# Tuning a nanobody against WcaF

The target is WcaF, a colanic acid biosynthesis acetyltransferase from Pseudomonadota: MLEKNTITDPVFPISFKIKRLIWMVFYLIFFKFSPNFLFSYRAALLRLWGANVSNKARIYPTAKIWWPQNLTMDDLATIGPDVTVYNQGNIKIEESAIISQGAHLCASTHDYNDPLHPLVLAPISIGKNVWVCSEAFIGPNVTLAEGTVVGARAVVSKNTDEWAVYAGNPAKRIKSREWNL

The binder is a nanobody, starting from this sequence: QVQLVESGGGSVQAGGSLRLSCAASGNTFSINAMGWFRQGPGKEREGVASIYTGIGATYYTDSVKGRFTISQDNAKNTIYLQMNSLKPEDTAMYFCAGGRSAQGKLRGPPDYTYWGRGTQVTVSS

This is the structural model for those sequences.
């Protein structure tokens, strides 16, 4: 007989919850209210907390990073204002990829086929030169291939093709990206 | 691809201890959880212990709780299973697994995609 249909008890040990609380306080004091142009400073703060973030990465102060240790950012990778980096699972953002204002990167879900709804962690990989437009949502276990464009407010739950433009919910490939540099 | 390599198996007498190691290599970014599974003679494979590598949460099957301890060294992409107070019923091939994982579950696929070749543990009376 199944127990009642509910979300299970907390998935995180008490010691980790304490570390997360300390990170949240640290973020408020030193990160969130820093001047926008201090990108190297914020990258250094994230590295202090265990992130693998290039000194040339650009993270805006209002970006919300769930846990720095689970974040990797290469040179010139950009996390814009008010982006939610919900990185309970690992998130990697490769060279020159841009995550625009208000986008949501969600590296976790719950197993809806299990009555206890346990937490499922799965990575997100954002390839080189990817552009995730404003308020788009990228789900767990998604690879955005090099050069992908994800249109504003698109919802991506599947891997993408290189140098292609995706839009809608669910996101569909709508055309090739013709990058004229 | 991810490659998982177990070590530390062997034979011991009941009441003894062993420590298993599993080193992960390759594209370990795709691994958010690692665990140990075992398959005894004539039995189905069962989960033993798991750890969410990025957050440190651990889980154990009831039969090993209090005797076995899973741990990790993130600098080396390695997990360990310290097995104390071993019993003959712990005799099995022990497999390291990696992938994503549902919290509180010791399931193989779909949660664990990568598997080692296994290391034998034999506990004699």
């Amino acid at each position: 007989m199944l127990e009642k249909n509910t979300i299970t008890d907390p998935v995180f040990p008490i010691s980790f919850k304490i570390k997360r609380l300390i990170w949240m306080v640290f973020y408020l004091i030193f990160f969130k209210f820093s001047p926008n142009f201090l990108f190297s400073y914020r990258a250094a703060l994230l590295r202090l907390w265990g992130a693998n973030v290039s000194n040339k990465a650009r993270i805006y102060p209002t970006a919300k990073i769930w846990w720095p240790q689970n974040l990797t950012m290469d040179d010139l990778a950009t996390i814009g204002p008010d982006v939610t980096v919900y990185n309970q699972g690992n998130i990697k953002i490769e060279e020159s990829a841009i995550i625009s204002q208000g986008a949501h990167l969600c590296a976790s879900t719950h197993d809806y086929n299990d009555p206890l709804h346990p937490l499922v962690l799965a990575p997100i990989s954002i390839g080189k030169n990817v552009w995730v437009c404003s308020e788009a949502f990228i789900g767990p276990n998604v690879t955005l291939a090099e050069g992908t464009v994800v249109g504003a407010r698109a919802v991506v739950s599947k891997n993408t093709d290189e140098w292609a433009v995706y839009a809608g919910n669910p996101a569909k490939r709508i055309k090739s990206r013709e990058w004229n540099l | 691809q991810v490659q998982l390599v177990e070590s530390g198996g062997g034979s011991v007498q009941a009441g003894g201890s062993l420590r298993l190691s599993c080193a992960a290599s390759g594209n370990t970014f795709s691994i958010n959880a690692m665990g140990w599974f075992r398959q005894g003679p004539g039995k189905e494979r069962e989960g033993v212990a798991s750890i969410y590598t990025g957050i440190g949460a651990t889980y154990y099957t009831d039969s090993v709780k209090g005797r076995f301890t899973i741990s990790q060294d993130n600098a080396k992409n390695t997990i360990y299973l310290q097995m104390n107070s071993l019993k003959p019923e712990d005799t099995a091939m022990y497999f390291c697994a990696g992938g994503r994982s549902a919290q509180g579950k010791l399931r193989g696929p779909p949660d664990y995609t990568y598997w080692g070749r296994g290391t034998q543990v034999t506990v004699s009376s």

The site is mostly loops and strands, including the target's Leu119 to Ser125 stretch, Asn90, two aspartates and a hydrophobic patch around Phe12 and Phe16. Numbering is sequential along each chain, with no antibody scheme.

All structures and effects on binding here come from computation, not experiment. Each mutant is compared with the parent sequence, the best design up to that point.

## 1. Y52L, S101Y and K105V

In CDR2, Tyr52 hydrogen-bonds to the target's Leu119 backbone and rests on Leu121. In CDR3, Ser101 grazes that strand, and Lys105 forms a salt bridge with the target's Asp114. What do these mutations do to binding?

They strengthen predicted binding, and all three are carried forward. Leu52 packs against the target's Phe12 and Leu121, while Tyr101 both covers Leu121 and pairs with its backbone. Val105 makes no stable contact. The added hydrophobic burial may outweigh the lost polar bonds.

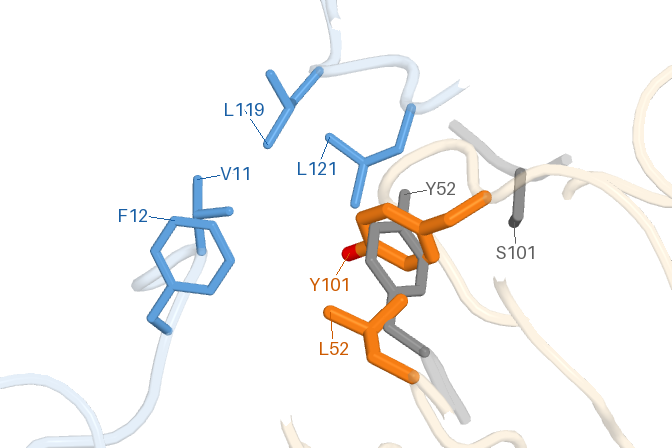
S101Y and Y52L near the target's Phe12, Leu119 and Leu121, with old side chains gray, new ones orange and target residues blue. Throughout, dashed lines are the polar contacts of just the one model drawn; the text counts only contacts that most of the models share.

## 2. G54N, Y101I and L106I

Gly54 in CDR2 brushes the target's Trp67, Gln69 and Asn70. Tyr101 holds the target's Leu121, and Leu106 has no steady partner. Does this trio make a better binder?

No, it is predicted to be far worse. No reliable pose emerges, so contacts cannot tell us why.

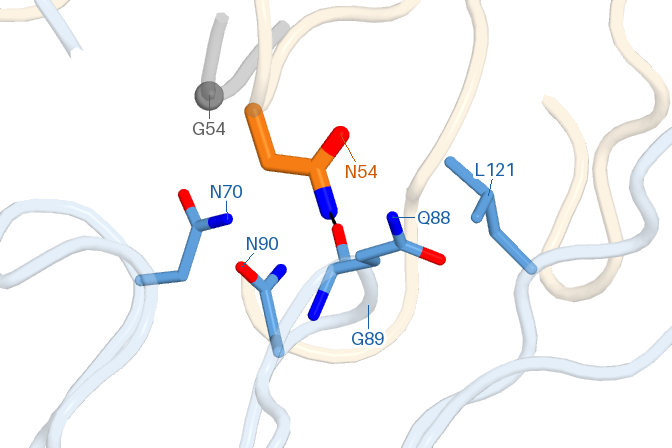
G54N beside the target's Asn70, Gln88 and Gly89.

## 3. Y59M and Q103L

Tyr59 in CDR2 hydrogen-bonds to the target's Val11 backbone. Gln103 in CDR3 bonds to the backbones of the target's Thr6, Asp9 and Leu119, and touches Val11 and Pro118. Would these mutations help or hurt?

They hurt, by the prediction. The binder shifts, leaving Met59 skimming the target's Asp9 and Leu103 against Val120. Neither new side chain can replace the old hydrogen bonds, a plausible cause.

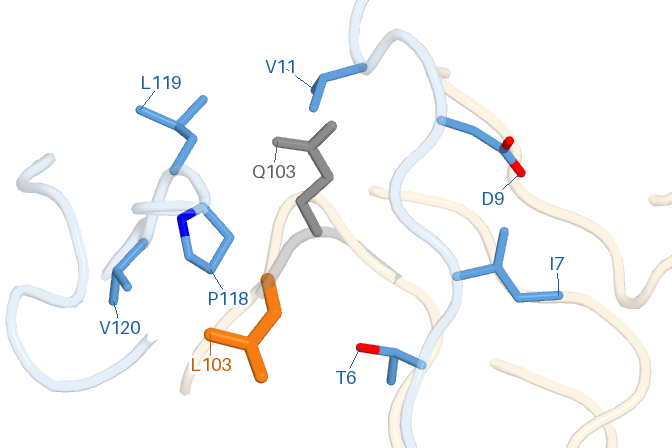
Q103L with the target's Thr6, Asp9, Pro118 and Val120.

## 4. F29A and A102S

Phe29 in CDR1 lies across the target's Asn90 to Lys92 and Pro123 to Ser125, with a backbone hydrogen bond to Asn90. Ala102 in CDR3 only grazes the target's Leu119 and Val120. Hypothetically, would this pair make binding worse or better?

Much worse, in the model, which finds no convincing pose. Removing a broadly packed ring could be costly, though A102S may contribute.

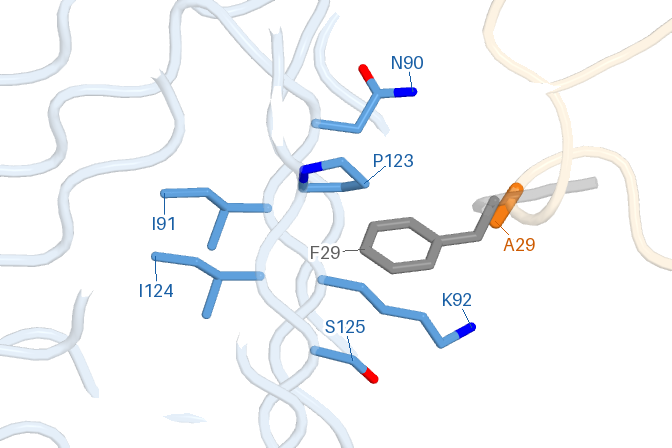
F29A beside the target's Asn90, Lys92 and Pro123.

## 5. Y101S and Q103F

Tyr101 sits on the target's Leu121, while Gln103 reaches the target's N-terminal backbone and Leu119. If we mutate both, do we lose affinity?

Yes, predicted affinity falls sharply, and the pose is uncertain. Giving up both a ring and a polar amide may loosen CDR3.

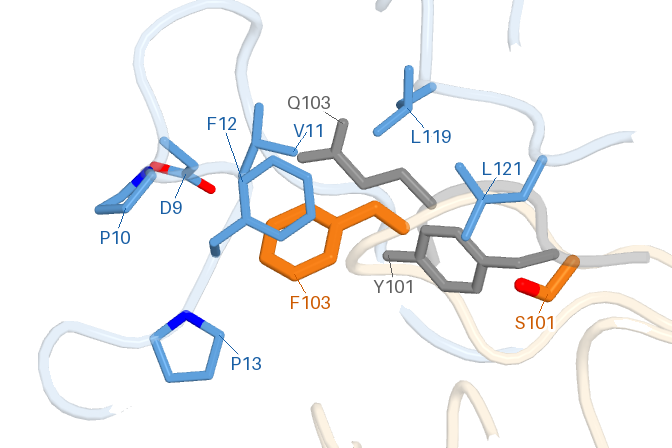
Q103F and Y101S near the target's Val11, Leu119 and Leu121.

## 6. F29L and I31S

Both CDR1 residues hydrogen-bond through their backbones to the target's Asn90, and Phe29 also covers the neighboring strands. What happens if we go with smaller side chains?

Predicted binding gets weaker. The binder moves, and neither new residue keeps a steady contact. Tyr101 finds the target's Asp111, but CDR3 loses its backbone bonds to Leu119 and Leu121. CDR1 may help position the whole nanobody.

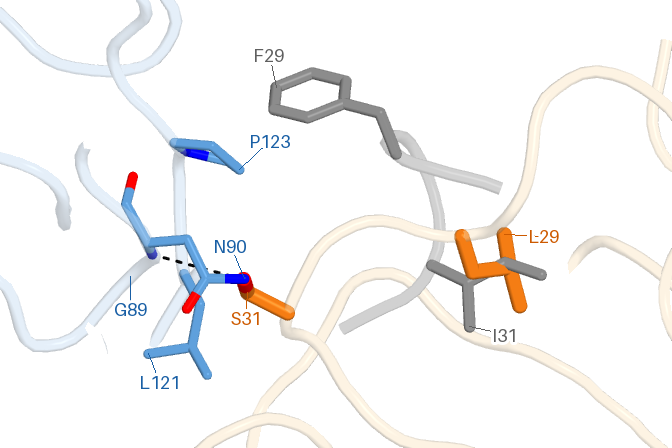
F29L and I31S near the target's Asn90 and Pro123, with the old binder laid onto the new pose.

## 7. F29W, I55N and Q103R

Phe29 covers the surface around the target's Pro123, Ile55 in CDR2 touches the target's Phe12 and Phe16, and Gln103 bonds to the target's backbone. What does changing all three do?

It greatly weakens modelled binding, leaving no trustworthy pose. A polar asparagine may suit the aromatic patch poorly, but the three effects cannot be separated.

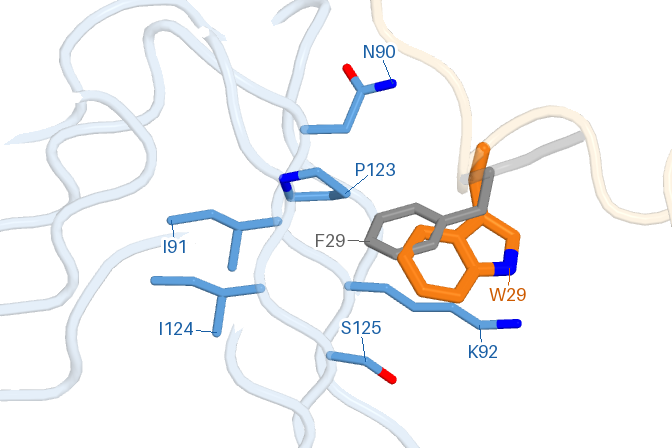
F29W with the target's Asn90, Lys92 and Pro123.

## 8. F29W and G54P

Phe29 still spans the strands beside the target's Asn90, and Gly54 hardly engages the loop around the target's Asn70. Do tryptophan and proline make a better binder?

Yes, they are predicted to, and this mutant becomes the parent sequence. Trp29 keeps the bond to the target's Asn90 and packs on Lys92, Pro123 and Ser125. Pro54 gains a backbone bond to the target's Asn70 and nestles against Gly89 and Leu121.

The pose shifts: Ile55 reaches the target's Leu121, while Tyr59, Tyr101 and Gln103 lose bonds to the target's backbone. Proline may stiffen CDR2 in a useful shape, though the pair shares the credit.

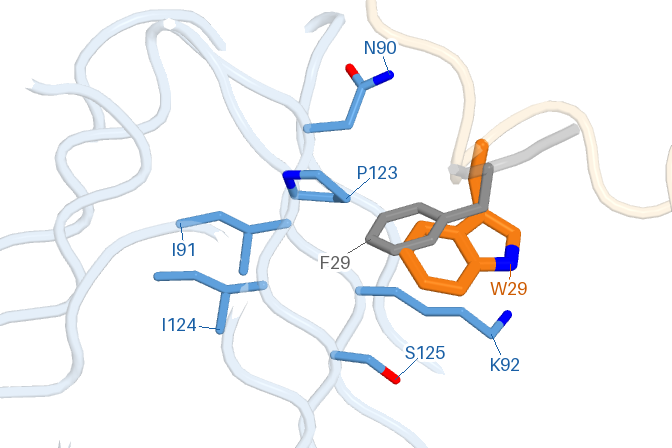
F29W against the target's Lys92, Pro123 and Ser125.

## 9. Q103R and R107L

Gln103 now hydrogen-bonds to the target's Asp111 and touches Pro118 and Val120. Arg107, also in CDR3, has no steady partner. Would these mutations help or hurt?

They help, according to the model, and both join the parent sequence. Arg103 forms salt bridges with the target's Asp111 and Asp114, while Leu107 makes no lasting contact. Charge pairing is the likely reason, although it is not isolated. Q103R also appears in mutant 7, so its companions and the pose seem to matter.

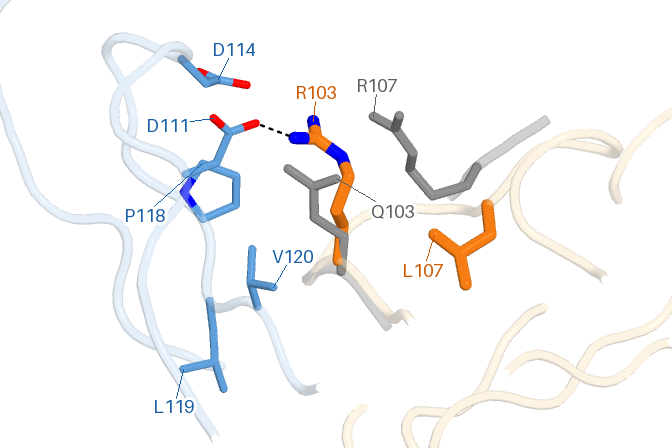
Q103R and R107L with the target's Asp111 and Asp114.

## 10. P54G, I55N and R100I

Pro54 contacts the target's Asn70, Gly89 and Leu121, and Ile55 meets Phe12, Phe16, Trp66, Gln88 and Leu121. Arg100 in CDR3 rests on the target's Pro123. Would this set make binding worse or better?

Far worse, as computed. Gly54 barely reaches the target, Asn55 keeps only the two phenylalanines, and Leu52 leaves the target's Leu121. Ile100 still touches Pro123, so the loss probably lies in CDR2 packing.

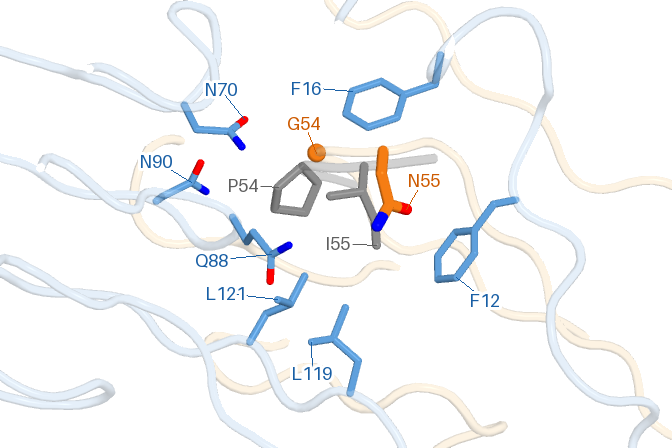
I55N and P54G near the target's Phe12, Phe16, Asn70 and Leu121.

## 11. I55F and G104I

Ile55 fills the target's hydrophobic patch, and Gly104 in CDR3 pairs with the target's Leu119 backbone. If we enlarge both, do we lose affinity?

Yes, expected affinity drops steeply. Ile104 keeps its bond and adds the target's Val11 and Pro118, but Phe55 loses Trp66 and Gln88. Pro54 also lets go of the target's Asn70 and Gly89, suggesting that the extra bulk displaces CDR2.

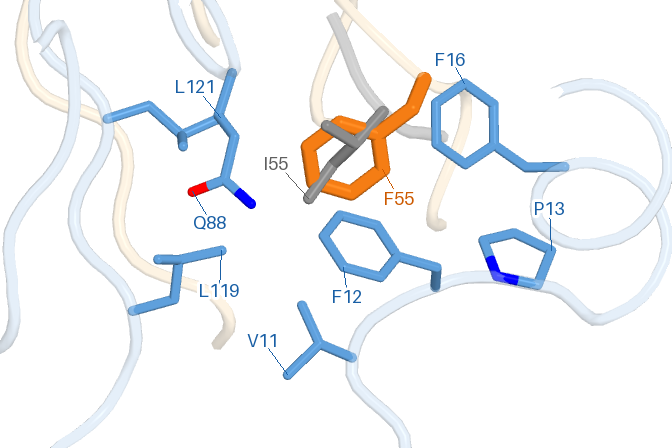
I55F among the target's Phe12, Phe16, Gln88 and Leu121.

## 12. I31V and R103S

Ile31 makes a backbone bond to the target's Asn90, and Arg103 bridges the target's two aspartates. What happens if we shorten both?

Predicted binding gets much weaker. Val31 only grazes the target's Asn90, and Ser103 skims Pro118 and Leu119. Tyr101 picks up the target's Asn141, apparently too little to replace the salt bridges and the CDR1 bond.

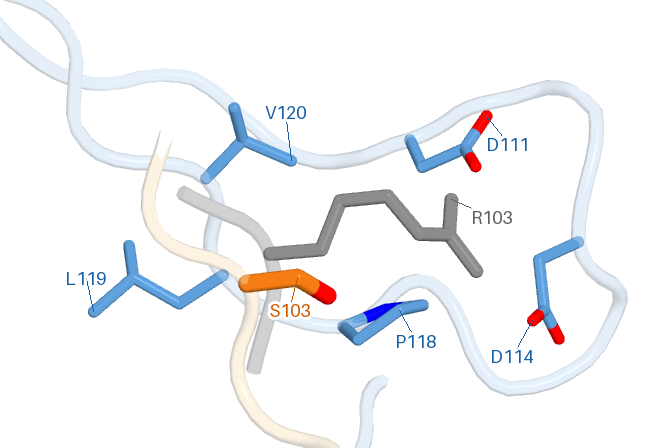
R103S with the target's Asp111, Asp114 and Pro118.

## 13. P54G and Y101I

Pro54 sits by the target's Asn70 and Gly89, while Tyr101 now lies on the target's Val120 and Ala122. What do these mutations do to binding?

They weaken it greatly in the prediction, and no dependable pose remains. Each also appears in an earlier low-ranking mutant, so either could be responsible.

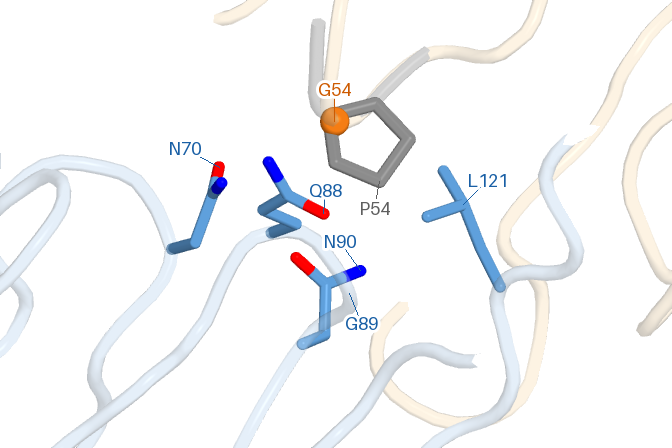
P54G near the target's Asn70, Gly89 and Leu121, with the mutant laid onto the parent's pose.

## 14. R100F and G104Y

Arg100 leans on the target's Pro123, and Gly104 bonds to the target's Leu119 backbone. Do two aromatic rings make a better binder?

No, a worse one by the model's estimate. Both contacts survive, and Tyr104 adds the target's Thr8, Val11 and Pro118. The contacts do not explain the decline.

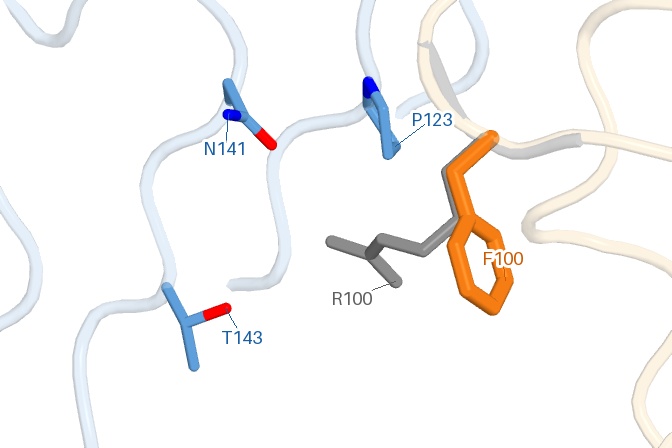
R100F beside the target's Pro123, Asn141 and Thr143.

## 15. I55L and G56F

Ile55 occupies the patch around the target's Phe12 and Phe16, while neighboring Gly56 just brushes the target's Pro13. Would these mutations help or hurt?

They hurt predicted binding. Leu55 keeps the same partners, and Phe56 adds packing on the target's Pro13 and Phe16. The loop may need glycine's flexibility or isoleucine's shape, but the contacts reveal no cause.

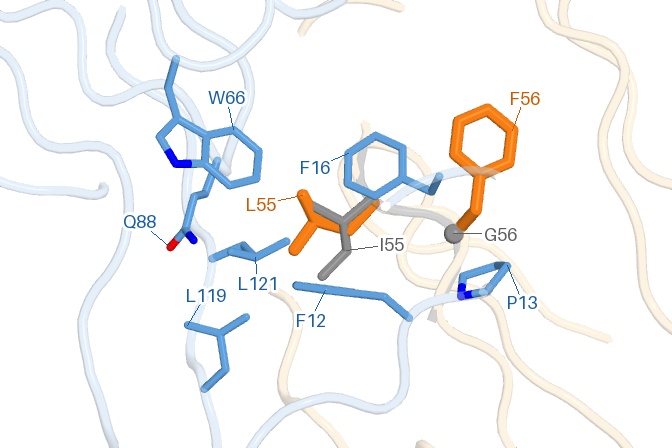
I55L and G56F by the target's Phe12, Pro13, Phe16 and Trp66.

## 16. P54Y and A102I

Pro54 tucks against the target's Gly89 and Leu121, and Ala102 now pairs with that leucine's backbone. Would larger residues here make binding worse or better?

Far worse, the model suggests, with no credible pose. Both positions lie close to the target and may lack room.

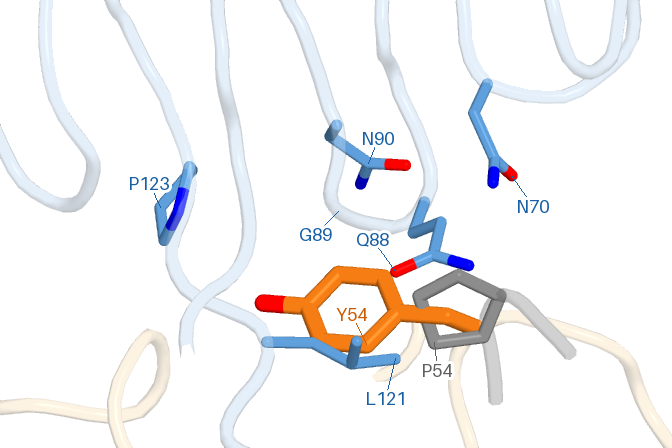
P54Y near the target's Asn70, Gly89 and Leu121.

## What WcaF wants from a binder

The best design is mutant 9, predicted to bind far better than the start, with a confidently modelled interface. It carries F29W, Y52L, G54P, S101Y, Q103R, K105V and R107L: QVQLVESGGGSVQAGGSLRLSCAASGNTWSINAMGWFRQGPGKEREGVASILTPIGATYYTDSVKGRFTISQDNAKNTIYLQMNSLKPEDTAMYFCAGGRYARGVLLGPPDYTYWGRGTQVTVSS

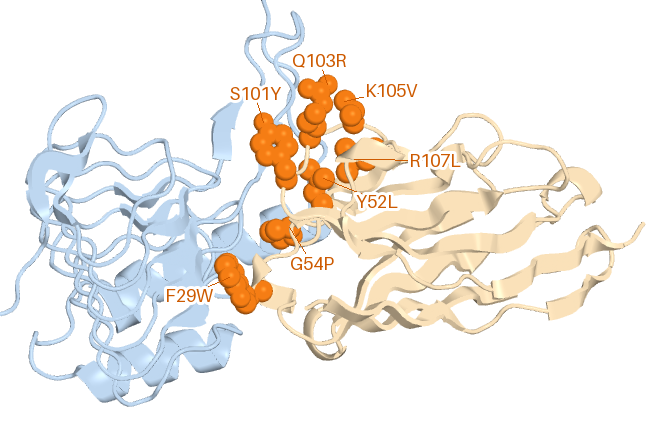
The final complex, with the target pale blue, the binder pale orange and side chains that differ from the start as orange spheres.

The predictions favor a binder that surrounds the target's Leu121. In CDR1, that means a large aromatic at 29, with Ile31 and Asn32 helping it hold the target's Asn90. In CDR2, they favor compact hydrophobic residues: Leu52 and Pro54 against the target's Leu121, and Ile55 in the aromatic patch. In CDR3, they favor Tyr101 on the target's strand, small residues at 102 and 104 pairing with its backbone, and Arg103 facing the target's Asp111 and Asp114.

They argue against shrinking binder positions 29, 31 or 101, placing a polar residue at 55, and adding bulk at 55, 56, 102 or 104, even when it brings new contacts. Because every mutant combines mutations, each single-position preference remains an inference.